The target is a DUF6892 domain-containing protein from Nocardia.

Target sequence: MTKFVDFNLKLAVVEELMYRESPKLEPWSLEKTMEAQGFDGDLWEYSADNYYDQVMPQAQAYFESLELSAELLAGIEQLIFDGGCQVYAECCPHWDGEGEQFDVVSLDDLRLLPNLKRVLGAELLAPHLRTVLRSRDIELIH

Starting minibinder sequence: MSAERKRELARKKALQELMILLTKIAYKLTAERVERLNAVSKEIRAYPGLDVEKALRQMEEIIPNEADFEEARALFQKFVALN

Co-folded model of the target and the binder:
């Protein structure tokens, strides 16, 4: 079973699978999901009033429940940690790259990514996490 | 919603769009250029006090693909106009 301990590390994996050019999984859309559930308002204003700087419940539920096959995970050779990842905007419509809510705190889930070779945006990771990556010969790009 | 709050939210949206684009561009860059682009991104997020012309020149020097740079310039100028 490929279960993530760190939700934010899972989101970084989702960025690689859904939001790159030629995605391996169908990109998930908060807006389309809410419309299909009957939401008929302005999502931008709704989230500003009710969920400012928070992960939307719909995104939390979807990504927590998302199952990622070992085959998909084995195909991941890089991750990016950057405030501009699309997955963050799908989770938090007002996300602007500031704050700690998407910070990775554990790399225990690296055991699920056997072919990971490089990490972009490594300066956003705590120093002890960078040390773990270097110990596995993963190239760090800051 | 007040006009002031609408402008603040529009500014955040413009910044978000720019950050998303710069992240997509970063995938195409060498490690050295990624590090330089991240430094410019920090300066952009530190508005006010941003040297707008310097930031624009830096992005042009960093981003070799002309279409990507033009898109970044357009989003950057939109962000600047809302500040």
């Amino acid at each position: 079973m490929t279960k993530f301990v760190d939700f934010n590390l899972k989101l970084a994996v989702v960025e690689e699978l859904m939001y790159r050019e030629s995605p391996k999984l169908e990109p998930w859309s908060l807006e389309k999901t809410m419309e299909a559930q009957g939401f008929d308002g302005d999502l931008w204003e709704y989230s500003a009033d009710n969920y400012y700087d928070q992960v939307m419940p719909q995104a939390q539920a979807y990504f927590e429940s998302l199952e990622l096959s070992a085959e998909l995970l084995a195909g991941i050779e890089q991750l990016i940690f950057d405030g501009g990842c699309q997955v963050y905007a799908e989770c938090c419509p007002h996300w602007d790259g500031e704050g700690e809510q998407f910070d990775v705190v554990s790399l225990d889930d690296l055991r699920l990514l056997p072919n990971l070779k490089r990490v972009l945006g490594a300066e956003l990771l705590a120093p002890h996490l960078r040390t773990v990556l270097r110990s596995r010969d993963i190239e760090l790009i800051h | 919603m007040s006009a002031e709050r609408k402008r603040e939210l529009a500014r955040k949206k413009a910044l978000q769009e720019l950050m998303i684009l710069l992240t997509k561009i970063a995938y195409k860059l060498t490690a050295e250029r990624v590090e330089r682009l991240n430094a410019v991104s920090k300066e952009i997020r530190a508005y006010p006090g941003l040297d707008v012309e310097k930031a624009l020149r830096q992005m042009e020097e960093i981003i070799p693909n002309e279409a990507d740079f033009e898109e970044a310039r357009a989003l950057f100028q939109k962000f600047v106009a809302l500040n």

Every structure and every judgement of binding here comes from prediction, and none has been measured.

The first candidate makes the binder mutations Lys12Leu and Lys13Trp, and predicted affinity falls sharply. In the starting design, Lys12 on helix 1 hydrogen-bonds to the target's Tyr52, lies against His94 and forms a salt bridge with Asp96, while Lys13 rests on target Trp44. The mutant cannot be placed reliably on the target. Trading positive charges for hydrophobic groups beside an acidic loop is a plausible cause.

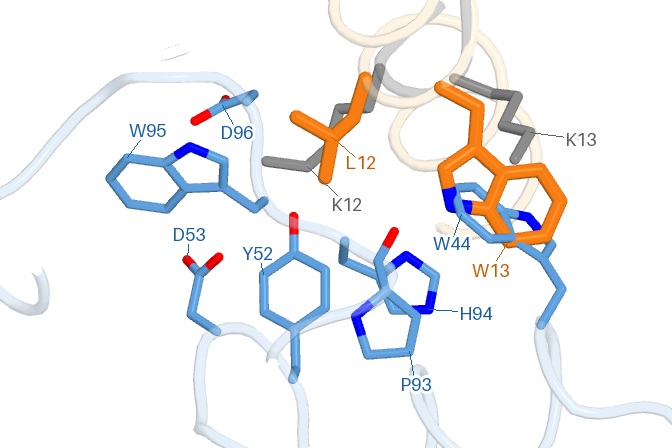
Lys12Leu and Lys13Trp, overlaid on the earlier pose near target Trp44, Tyr52 and Asp96, with old side chains gray, new ones orange and target residues blue. Each close-up shows one of several predicted models, with close polar atoms joined by dashes; the discussion ignores those that don't recur across predictions.

Arg5Lys with Glu35Ile comes out behind the starting design in the prediction. Arg5 only grazes target Ala48, and Glu35 lies against target His142; neither replacement holds a steady contact. The binder's Lys24 gains a hydrogen bond to target Gln86, but Lys12 loses target His94 and Asp96, so some of the cost may be indirect.

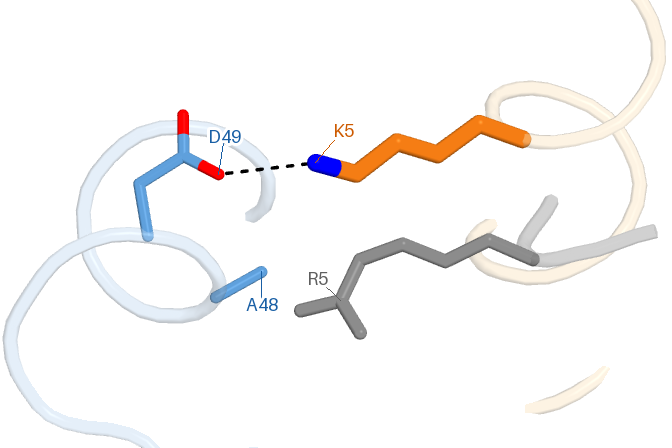
Arg5Lys beside the target's Ala48 and Asp49.

Combining Lys12Thr and Arg45Lys gives a poorer predicted binder. Thr12 still touches target His94 and Asp96, but lacks lysine's salt bridge and its hydrogen bond to target Tyr52. On helix 2, Lys45 merely brushes target Glu98, with which arginine forms a salt bridge. Weaker charge pairing probably matters, though neither mutation can be singled out.

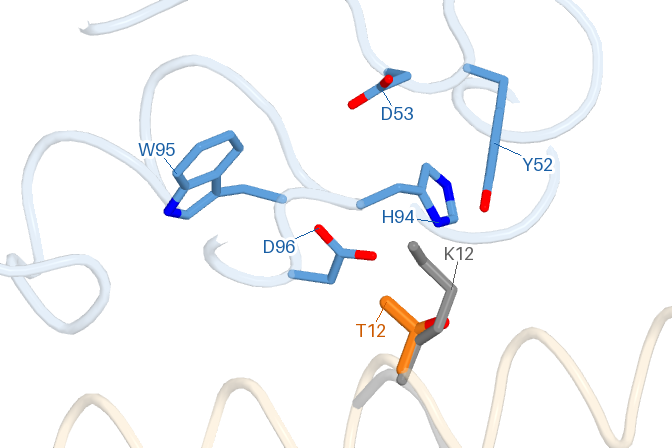
Lys12Thr among target Tyr52, His94 and Asp96.

With Thr23Ser and Asn38Ser, predicted affinity rises. Ser23 keeps threonine's hydrogen bond to target Asp82 and its contact with Gly84, and adds hydrogen bonding to target Arg20. Ser38 gives up asparagine's bond to the backbone of target His142. Binder Tyr27 and Val34 both now reach target Leu120, suggesting that the smaller side chains let the helices settle differently. This candidate becomes the template.

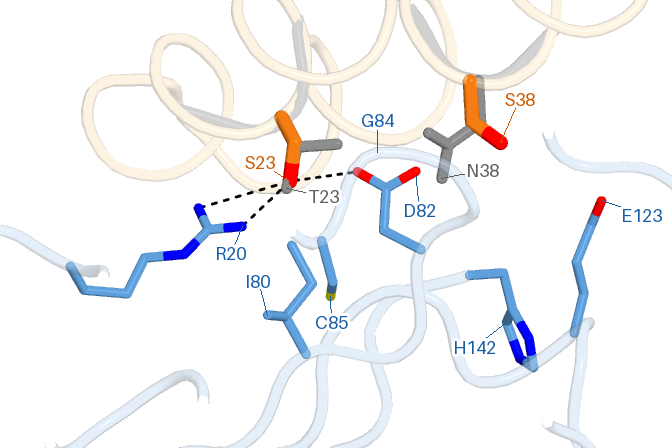
Thr23Ser and Asn38Ser with target Arg20, Asp82, Gly84 and His142.

On that template, Tyr27Asn and Lys42Ser are predicted to be severely damaging. Tyr27 spreads across the target's Glu16, Arg20, Gln78, Ile80 and Leu120 and hydrogen-bonds to Glu16, whereas Asn27 only hydrogen-bonds to Gln78. Ser42 drops a faint contact with target Glu123. A polar amide may be ill suited to the partly hydrophobic surface under position 27.

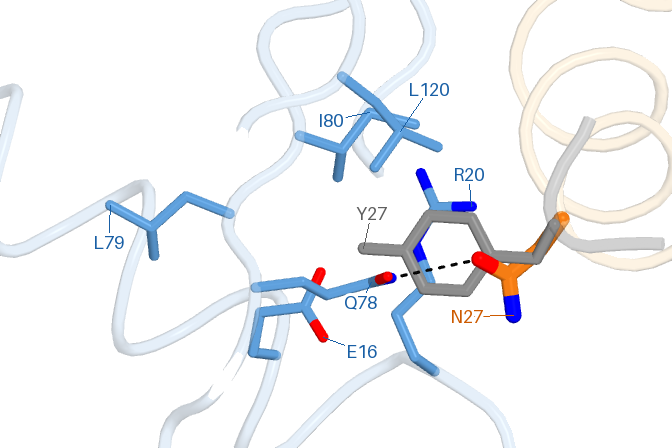
Tyr27Asn facing target Glu16, Arg20, Gln78 and Ile80.

The next candidate pairs Lys12Gly with Ser23Thr and trails the template in the prediction. Glycine gives up the lysine's contacts with target Tyr52, His94 and Asp96, and may also loosen the helix. Thr23 keeps the hydrogen bond to target Asp82 and touches Cys85, but no longer bonds to target Arg20. The pairing does not show whether threonine itself carries any cost.

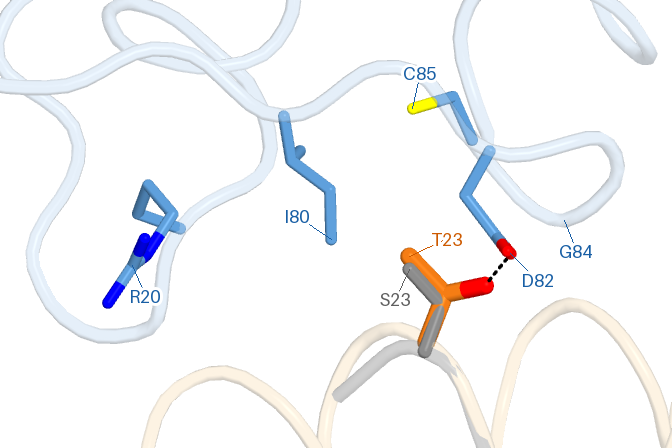
Ser23Thr near target Arg20, Asp82 and Cys85.

Leu15Lys plus Gln16Ala lowers predicted affinity. Where Leu15 hardly meets target Asp96, Lys15 lies against it and forms a salt bridge with target Glu98. Ala16 also touches Asp96, but cannot reproduce glutamine's hydrogen bonds to the backbone of target Pro93 and Trp95. The added charge pair apparently fails to offset these losses and others at binder Lys12 and Ser23.

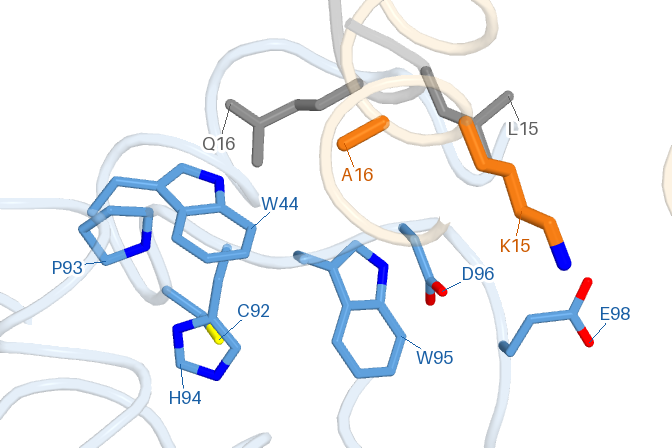
Gln16Ala and Leu15Lys alongside target Pro93, Trp95, Asp96 and Glu98.

Ile20Ser and Tyr27Glu together make a much poorer predicted binder. In the template, Ile20 covers target Gly84 and Tyr27 reaches target Ile80 and Leu120. The mutant has no dependable bound arrangement from which to read new contacts. Both mutations remove nonpolar surface, and a glutamate at 27 could be repelled by the target's Glu16.

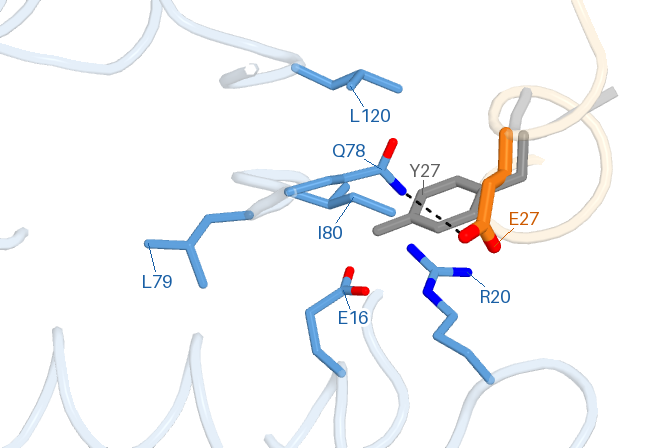
Tyr27Glu with the target's Glu16, Arg20, Ile80 and Leu120.

A candidate carrying Lys12His, Ser38Thr and Arg45Asn comes out far behind in the prediction. His12 meets target Trp44 and hydrogen-bonds to the His94 backbone, but forfeits lysine's links to target Tyr52 and Asp96. Binder positions 38 and 45 make little contact before or after, while Tyr27 loses target Glu16. Removing positive charge near the acidic loop may account for part of the drop.

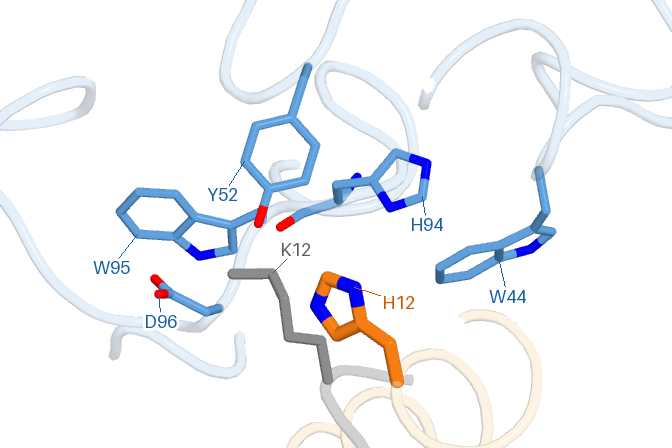
Lys12His amid target Trp44, Tyr52, His94 and Asp96.

Ala26Lys with Tyr27Phe is predicted to be damaging. Lys26 forms a salt bridge with target Asp82, where alanine has no steady contact. Phe27 stays on target Arg20, Gln78 and Ile80, but loses Leu120 and, lacking a hydroxyl, the hydrogen bond to Glu16. One reading is that a bulky ring fits less well here without its polar anchor.

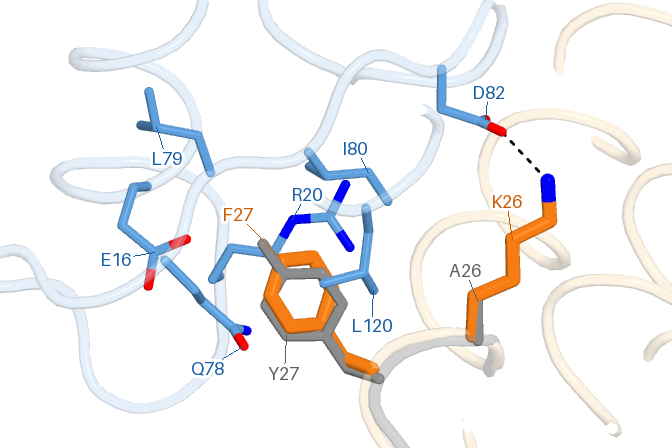
Tyr27Phe and Ala26Lys near target Glu16, Arg20, Ile80 and Asp82.

When Arg5Ile, Gln16Met and Lys24Asp are combined, predicted affinity falls steeply. No trustworthy complex emerges. In the template, Arg5 and Lys24 only skim the target, while Gln16 bonds to the backbone of target Pro93 and Trp95. Methionine cannot replace that amide, and the other mutations make the binder more negative against an acidic surface; either effect could contribute.

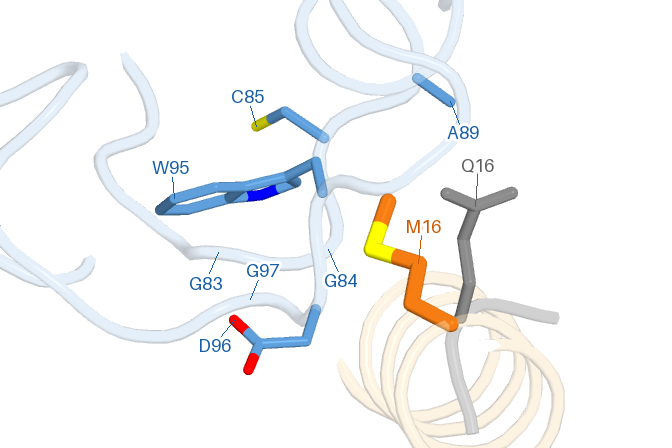
Gln16Met beside target Ala89, Trp95 and Asp96.

Met1Asn and Glu35Leu leave the binder far behind the template in the prediction. Asn1 loses methionine's contact with target Glu45. Leu35 still touches target His142, but lacks glutamate's hydrogen bond to its backbone and the contact with Ile141. Binder Arg5 gains a salt bridge to target Asp49 as Lys12 loses its own to target Asp96. These shifts do not clearly explain so large a drop.

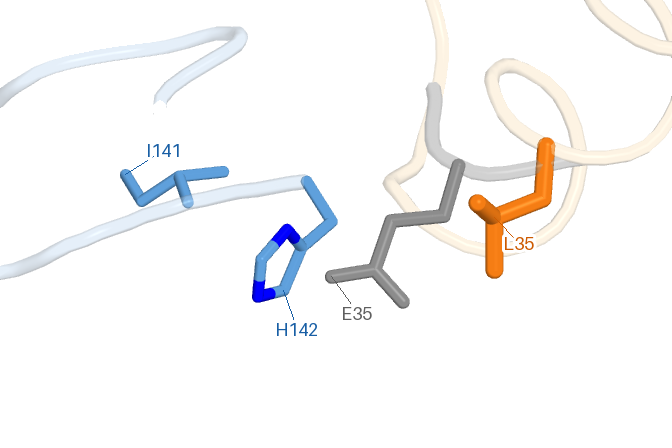
Glu35Leu next to target Ile141 and His142.

The pair Arg5Gln and Gln16Val is predicted to be highly damaging. Position 5 gives up only glancing contacts. Val16 touches target Asp96 in place of glutamine's contact with Ala89 and hydrogen bonds to the Pro93 and Trp95 backbone. Losing those bonds is the likelier cause, perhaps compounded by valine's low preference for helices.

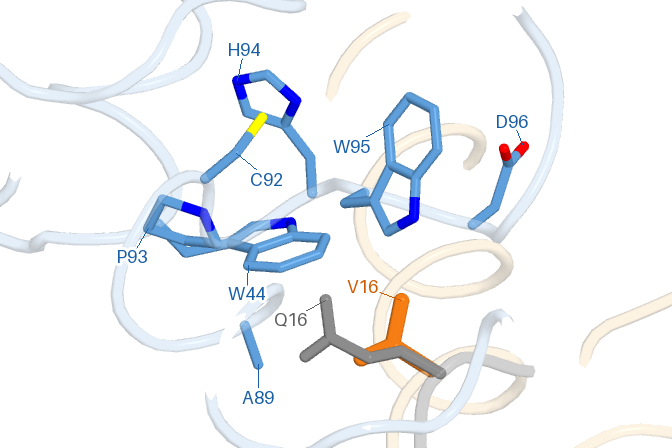
Gln16Val with target Ala89, Pro93, Trp95 and Asp96.

Introducing Tyr27Arg and Glu71Met yields a far poorer predicted binder. Arg27 forms a salt bridge with target Glu15 and still touches Ile80, but loses tyrosine's bond to target Glu16 and brings its charge close to target Arg20. Position 71 has no steady contact in either form. Repulsion from Arg20 may contribute, as may the loss of the salt bridge between binder Lys12 and target Asp96.

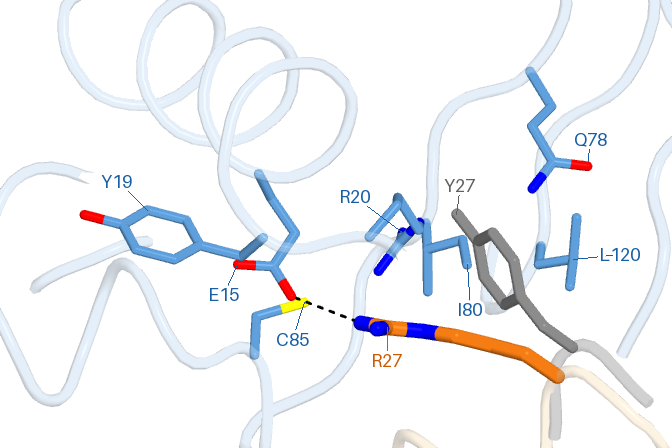
Tyr27Arg among target Glu15, Arg20 and Ile80.

Ser23Arg with Glu35Met sends predicted affinity sharply down. Ser23 sits close against target Gly84 and bonds to Arg20 and Asp82, while Glu35 bonds to the backbone of target His142. The mutant finds no convincing placement. Arginine is probably too large for the space at 23, although the missing polar group at 35 could also matter.

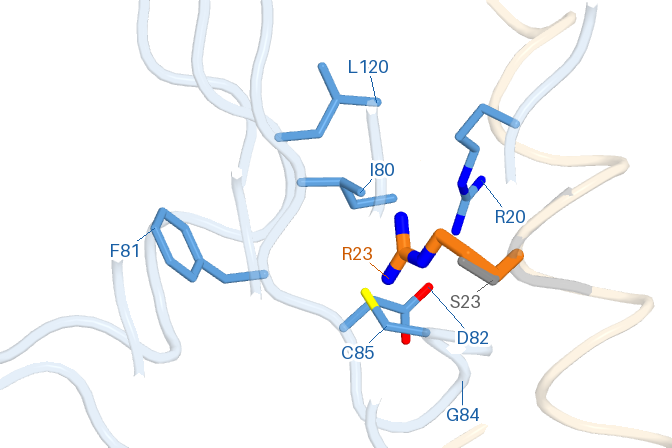
Ser23Arg, overlaid on the earlier pose, with target Arg20, Asp82 and Gly84.

For Glu35Pro and Lys42Met, the prediction is a large loss of affinity. Pro35 scarcely reaches target His142, giving up glutamate's hydrogen bond there and its contact with Ile141. Met42 loses a marginal contact with target Glu123. Proline may distort helix 2, which would fit the binder's Val34 slipping off target Leu120.

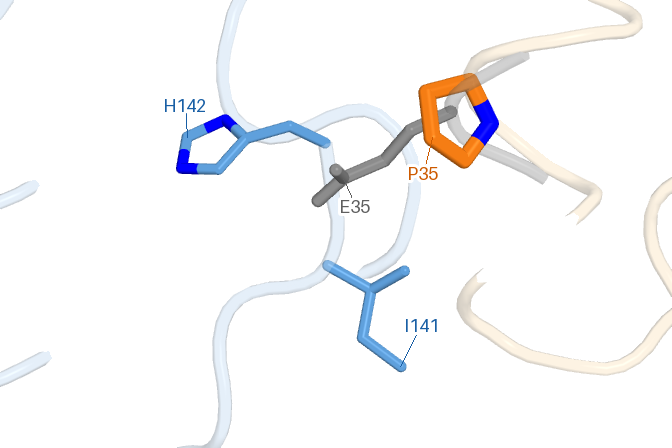
Glu35Pro opposite the target's Ile141 and His142.

Lys12Tyr combined with Arg45Gly comes out a long way behind in the prediction. Tyr12 only grazes target Trp44 and Tyr52, replacing none of lysine's polar bonds, and Gly45 abandons arginine's light contact with target Asp96, Gly97 and Glu98. Reduced positive charge is again a possible cause, along with a more flexible helix 2.

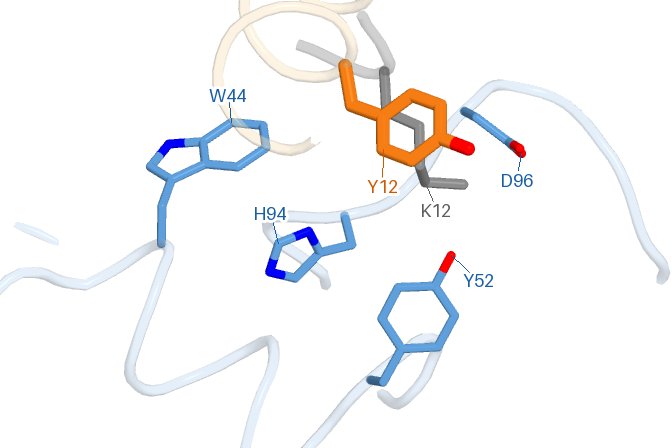
Lys12Tyr near target Trp44, Tyr52 and Asp96.

Ala26Lys with Tyr27Ala is predicted to be advantageous. Lys26 adds a salt bridge to target Asp82, while Ala27 retains only target Arg20 from tyrosine's broad footprint. Binder Lys24 and Arg45 gain hydrogen bonds to target Gln86 and the Asp96 backbone, respectively, although Lys12 loses its salt bridge. The earlier Ala26Lys candidate differs only in having Phe27, so alanine is favored over phenylalanine in this setting, perhaps because it lets helix 1 seat more comfortably. Both mutations join the template.

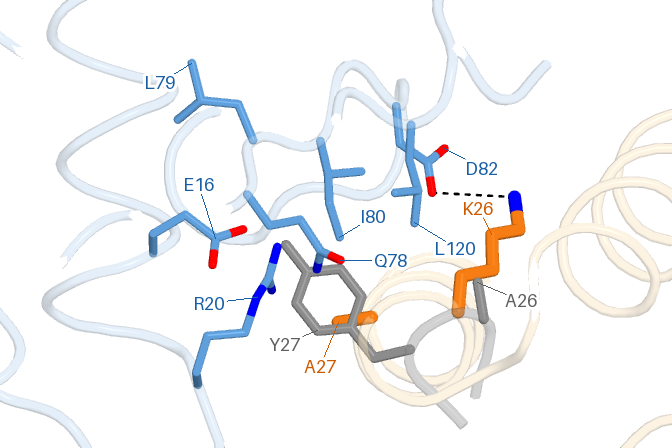
Tyr27Ala and Ala26Lys with target Arg20, Gln78, Ile80 and Asp82.

Adding Met1Pro, Leu9Val and Ser23Thr to this template produces a better predicted binder. Pro1 releases target Glu45, and position 9 shifts from target Ala48 to Trp44. Thr23 keeps serine's hydrogen bond to target Asp82 and extends its packing from Gly84 to Ile80, Asp82 and Cys85. Binder Lys13 also gains a salt bridge with target Asp42, and Ser38 bonds to the target's His142 backbone. Threonine's methyl group may fit better once the ring at 27 is gone, but no mutation is isolated here. All three are kept.

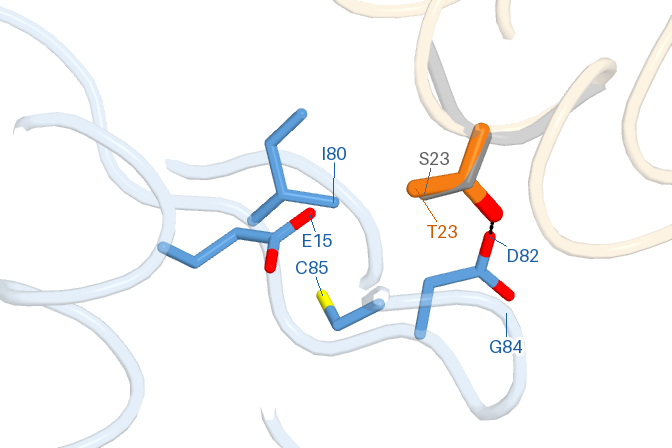
Ser23Thr against target Ile80, Asp82, Gly84 and Cys85.

That candidate is the best of the series, far ahead of the start in the prediction and with a confidently modelled interface. It carries Met1Pro, Leu9Val, Ala26Lys, Tyr27Ala and Asn38Ser, with threonine at 23 as in the start.

Final sequence: PSAERKREVARKKALQELMILLTKIKAKLTAERVERLSAVSKEIRAYPGLDVEKALRQMEEIIPNEADFEEARALFQKFVALN

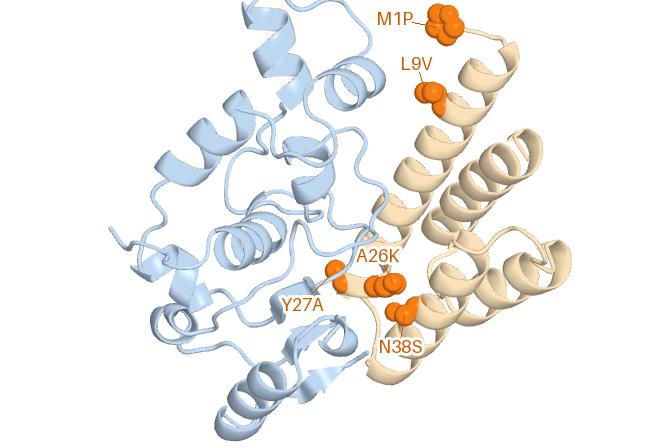
The whole final complex, with the target pale blue, the binder pale orange and side chains that differ from the start as orange spheres.

The predictions favor a binder whose helix 1 carries most of the interface. They favor glutamine at 16, bonding to the backbone of target Pro93 and Trp95, and a small hydroxyl side chain at 23, bonding to target Asp82. Lysine at 26 with alanine at 27 is the preferred pairing tried there. Nonpolar Val9 and Ile20 rest on target Trp44 and Gln86, respectively. On helix 2, Ala31 and Val34 cover the hydrophobic patch at target Leu120 and Ile141, while Glu35 and Ser38 meet target His142.

Positive side chains appear to suit this acidic surface: binder Arg5, Lys13, Lys26, Lys28 and Arg45 pair with target Asp49, Asp42, Asp82, Glu21 and Glu98, respectively. Every candidate replacing binder Lys12, Gln16, Glu35 or Arg45 falls behind, though always alongside other mutations. Lys12 ends up on target Trp44 without its salt bridge, so that bond alone cannot explain its value.

With the same caution about combined mutations, the predictions argue against stripping positive charge near target Asp96 and Glu98, removing the amide at binder position 16, placing a bulky residue at 23 or proline at 35, and using asparagine, glutamate, arginine or phenylalanine at 27.